Mutational analysis of a nanobody designed against MadC

The target is the malonyl-S-ACP:biotin-protein carboxyltransferase MadC of Malonomonas rubra.

Target sequence: AKWTELQDKSFLEATARERAVGIVDEGTFTEFCGPFDKIYSPHLPLMGEAIEYDDGLVAGVGKIGKKPIFVISQEGRFIGGSIGEVSGAKMVKTIQLASDLYEEMVSEKPDLPEEMRPAVVISFETGGVRLHEANAGLLAHAEVMDQIQNCRGRVPIISLIGSRVGCFGGMGFVAAATDVIIMSQFGRLGLTGPEVIEQEMGKDEFDASDRALVYRTTGGKHKYIIGDCNYLAADSIRSFRETTTAVLQKPMEEIETFRRIGSMEKIKEQIELVKLSVSLKPKDSMDVWAHAGNENPESLINMTLDEFLAQAKRLKA

Starting nanobody, numbered sequentially rather than by an antibody scheme: EVQLVESGGGVVQPGRSLRLSCAASGFTFSSYYMHWVRQAPGKGLEWIGYIYHSGRTFYNPSLKSLVTISRDDSTNTLYLQMNSLRAEDTAIYYCAKATPLYEALTKGRSFDYWGKGTLVTVSS

All structures and mutational effects described here come from computational prediction, not measurement.

Round 1 introduces H35G+A98G at two nanobody positions that make no consistent contact with the target. The pair is predicted to weaken binding greatly, and the starting design remains the current lead. The mutant cannot be placed reliably on MadC, perhaps because the glycines loosen the support beneath the binding loops.

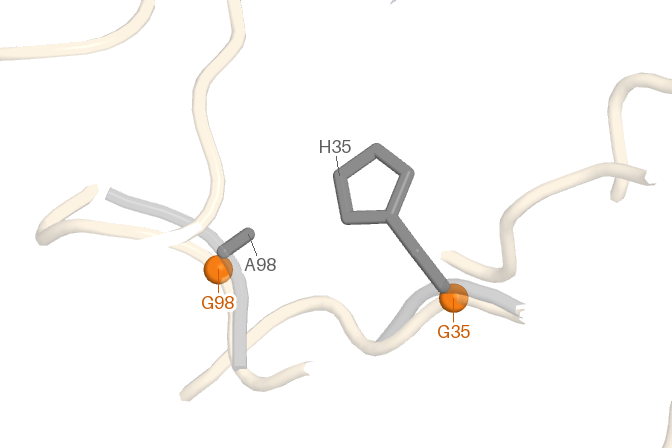
H35G+A98G, with the old binder superposed on the new pose, old side chains in gray and new in orange; target residues, otherwise blue, are too distant to appear. In every panel, a dashed line is a polar contact in that particular model; only those that persist from model to model count as bonds in the text.

Round 2 tests R109K in CDR3, where the arginine has no lasting target partner. The predicted effect is neutral, and the mutation is not kept. Although contacts around target D100 rearrange, the lysine is also unengaged, which probably explains the indifference.

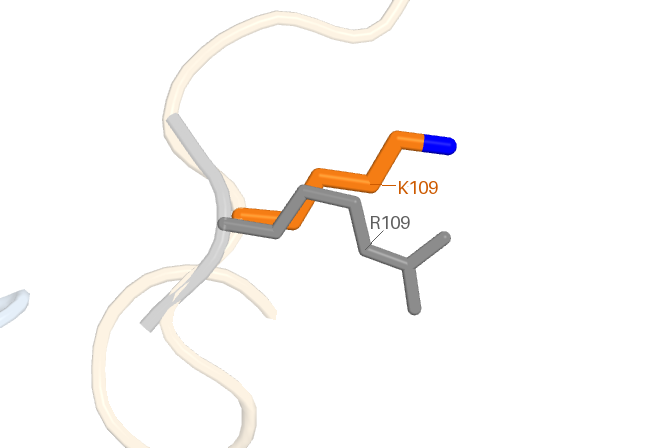
R109K, with no target residue close enough to show.

Round 3 makes F58E in CDR2, replacing a ring that grazes target K93. The mutation is expected to enhance affinity and enters the current lead. E58 forms a salt bridge with K93, suggesting that a polar group suits this charged neighborhood better than a poorly packed ring.

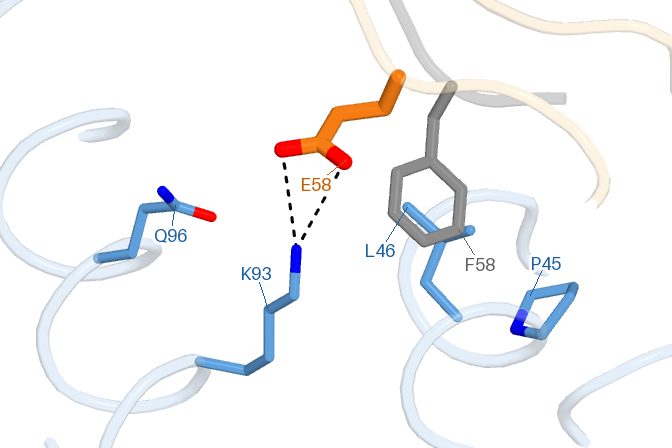
F58E beside target P45, L46, K93 and Q96.

Round 4 applies E58F+K97T+A98G, changing the partner of target K93 and two CDR3 residues without stable contacts. The calculation strongly disfavors the combination, which is dropped. No dependable pose emerges, so contacts cannot show which mutation is responsible.

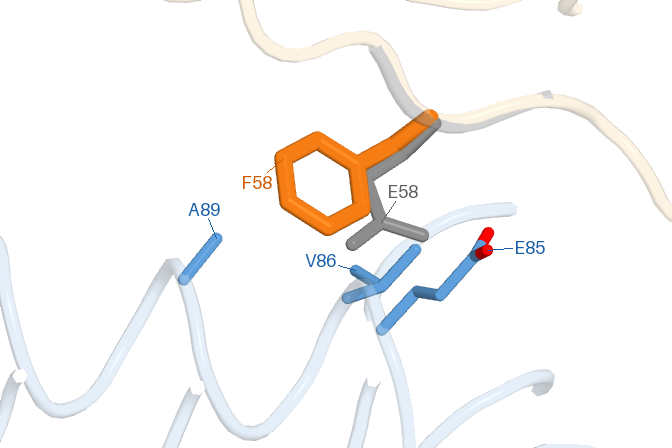
E58F, with the old binder superposed on the new pose, near target E85, V86 and A89.

Round 5 combines Y33W+E58F+A98G. In the current lead, Y33 of CDR1 rests against target H43, E58 pairs with target K93, and A98 has no partner. The predicted effect is slightly positive, and all three are carried forward. The nanobody shifts, placing W33 against target L46 and F58 loosely by target P45 and K93, while G98 stays out of contact. The new hydrophobic packing may offset the lost salt bridge, but no single mutation can be credited.

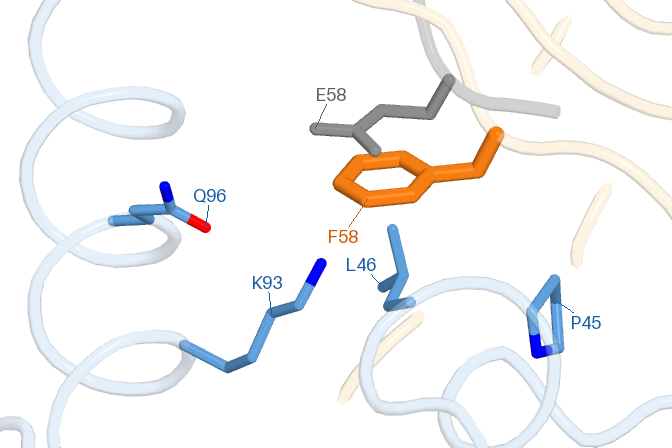
E58F with target P45, L46, K93 and Q96.

Round 6 introduces F58W+L101N+Y102W+G108I. Nanobody L101 lies against target D100 and L101 and hydrogen-bonds through its backbone to E104, while Y102 sits on target V61, K63, P68 and L101. F58 and G108 make only glancing contacts. Affinity is expected to fall sharply, and the set is discarded. The complex has no well-defined pose. Disruption of the hydrophobic CDR3 contacts is a plausible cause, though the four mutations are not separated.

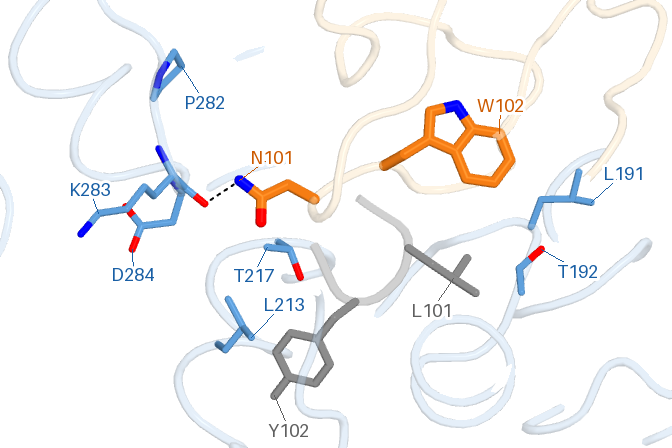
L101N+Y102W, with the old binder superposed on the new pose, near target L191, T192, L213, T217 and P282 to D284.

Round 7 tests T28R+W33Y+Y50N+F58W. T28 skims target E108, W33 contacts target L46, Y50 lies against target P45 and L46 and hydrogen-bonds to their backbone, and F58 brushes P45 and K93. The set is predicted to strengthen binding and becomes the current lead. In a shifted pose, R28 forms a salt bridge with E108 and a hydrogen bond to the target S107 backbone, Y33 hydrogen-bonds to target D100, W58 leans on K93, and N50 is free. Nanobody Y32 and Y52 also gain hydrogen bonds. Together, the mutations appear to trade contact at P45 and L46 for fuller engagement of the helix spanning K93 to E108.

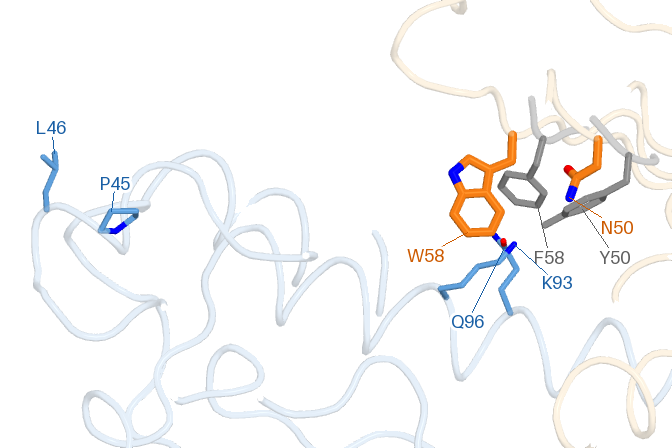
F58W+Y50N near target P45, L46, K93 and Q96.

Round 8 makes S31N in CDR1, where the serine hydrogen-bonds to target S107. The predicted effect is negative, so serine stays. N31 bonds to both target S107 and E108, and W58 gains contacts, but nanobody Y52 loses its packing against target E103. The contacts do not clearly explain the result, although the larger side chain may fit less comfortably against the helix.

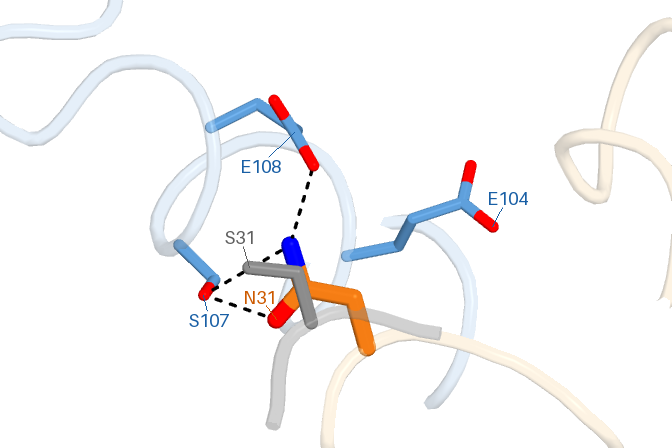
S31N facing target E104, S107 and E108.

Round 9 examines W58Q, replacing the indole that lies against target K93. The calculation favors the mutation, and it joins the current lead. Q58 only brushes target D37 and K93, and nanobody R28 and H53 each lose a hydrogen bond, so added contacts cannot account for the gain. As in round 3, a polar side chain may suit this site better than an aromatic one.

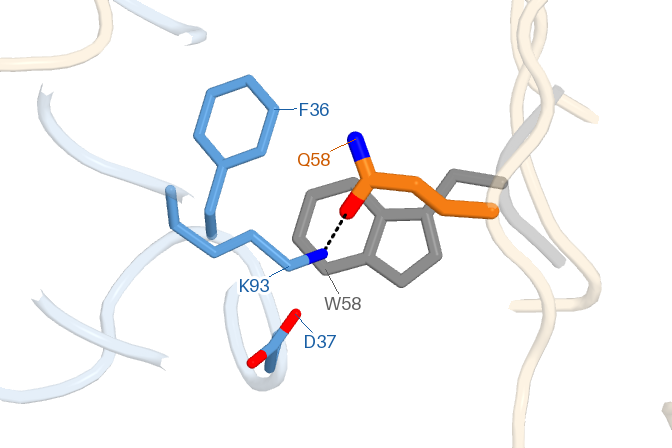
W58Q near target F36, D37 and K93.

Round 10 introduces G98H at the base of CDR3, where the glycine has no regular target contact. It is expected to reduce affinity and is not retained. H98 finds no partner either, but the pose moves and nanobody R56 loses target Q96, while other contacts form toward the end of the helix. The added bulk may act indirectly by repositioning the loop.

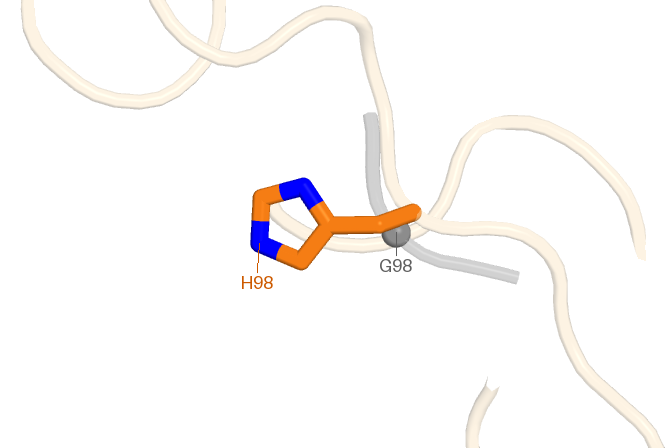
G98H, with no target residue within range.

Round 11 tests S110A, at a CDR3 serine that rests on target Y40. Predicted binding is essentially unchanged, and the current lead stands. A110 settles against target P45 instead, suggesting that the hydroxyl is dispensable.

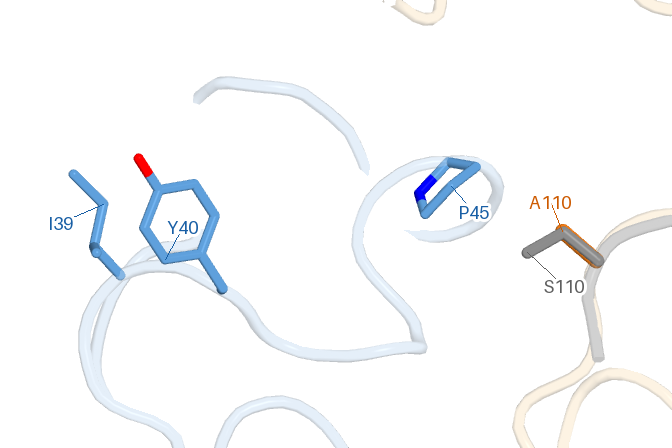
S110A with target I39, Y40 and P45.

Round 12 makes N50Y, restoring the original residue at a position now out of contact. The calculation shows no preference, and asparagine remains. Y50 does not recover its earlier contacts with target P45 and L46, presumably because the pose has since changed.

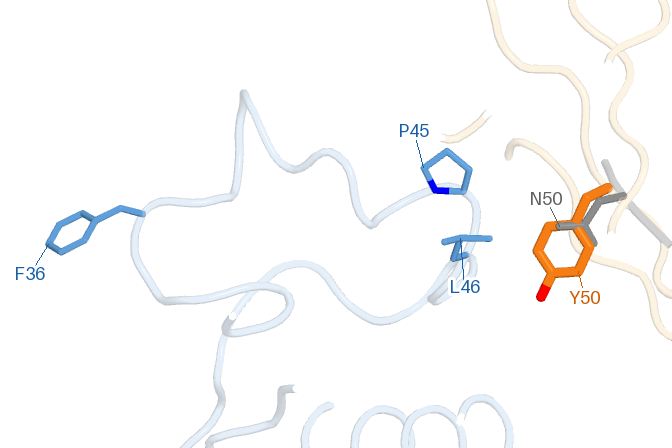
N50Y near target F36, P45 and L46.

Round 13 applies H35L+P100R, at residues that lightly touch target Y40 and E104, respectively. The pair is predicted to weaken binding and is set aside. R100 forms salt bridges with target E104 and E108, and L35 grazes target P45. However, the pose shifts, and nanobody Y32 and Y33 lose their hydrogen bonds to E108 and D100. The arginine may displace these tyrosines, or the loss of H35 may alter loop support.

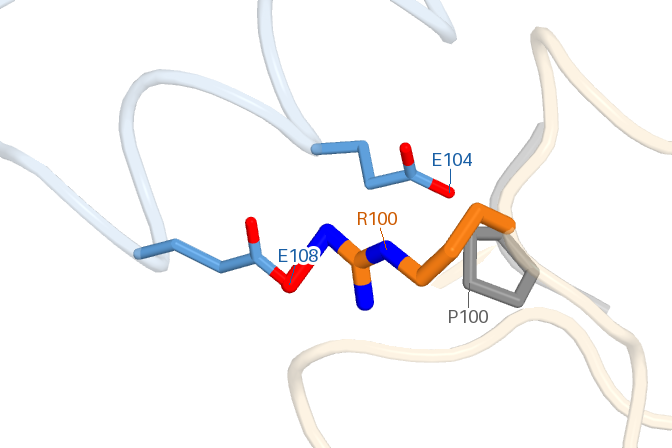
P100R with target E104 and E108.

Round 14 combines Q58E+S110A, where Q58 lies loosely by target D37 and K93 and S110 contacts target Y40. The predicted effect is slightly negative, and neither mutation is adopted. The nanobody moves, E58 forms a salt bridge with K93, and A110 is left without a partner. Since S110A alone is neutral, the glutamate or the combination is the likelier cause, possibly through repulsion from nearby D37.

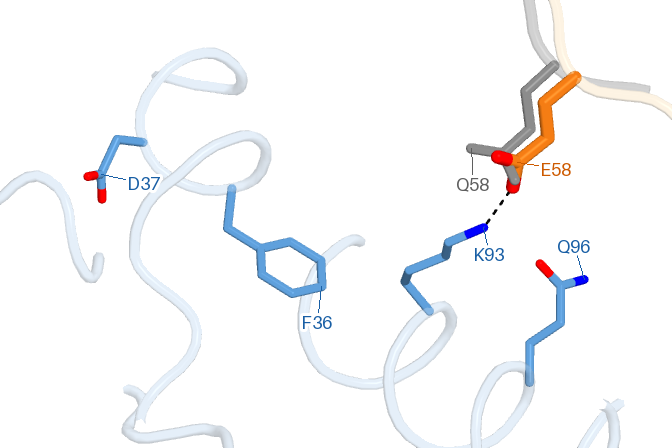
Q58E among target F36, D37, K93 and Q96.

The best design overall is that of round 9, carrying T28R+Y50N+F58Q+A98G. It is predicted to bind much more strongly than the starting nanobody, with moderate confidence in the modelled interface.

Final sequence: EVQLVESGGGVVQPGRSLRLSCAASGFRFSSYYMHWVRQAPGKGLEWIGNIYHSGRTQYNPSLKSLVTISRDDSTNTLYLQMNSLRAEDTAIYYCAKGTPLYEALTKGRSFDYWGKGTLVTVSS

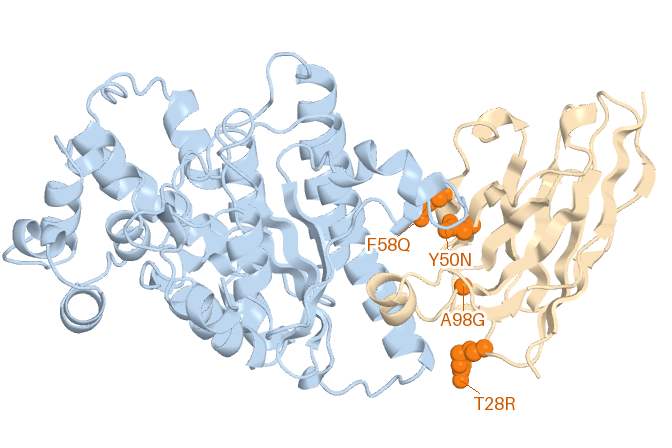
The final complex, with MadC in pale blue, the nanobody in pale orange and side chains that differ from the start as orange spheres.

The predictions favor a binder that pairs hydrophobic CDR3 packing with polar contacts along the target helix. Nanobody L101, Y102 and L105 supply aliphatic and aromatic side chains to a patch that includes target F32, V61, P68, F70, L97 and L101. Along the helix, nanobody Y32, Y33 and Y52 hydrogen-bond to target D100, E104 and E108, the positively charged R56 engages Q96 and D100, and the small S31 meets S107 and E108. Position 58 is best kept polar, with no evident need for a salt bridge, and position 98 small. Positions 50, 109 and 110 tolerate the single substitutions tried.

The calculations disfavor asparagine at 31, histidine at 98 and, where tested alone, aromatic residues at 58. Replacing H35, or L101 and Y102, is also disfavored, though only tested alongside other mutations. Extra hydrogen bonds or salt bridges do not reliably raise predicted affinity when they come at the cost of existing helix contacts.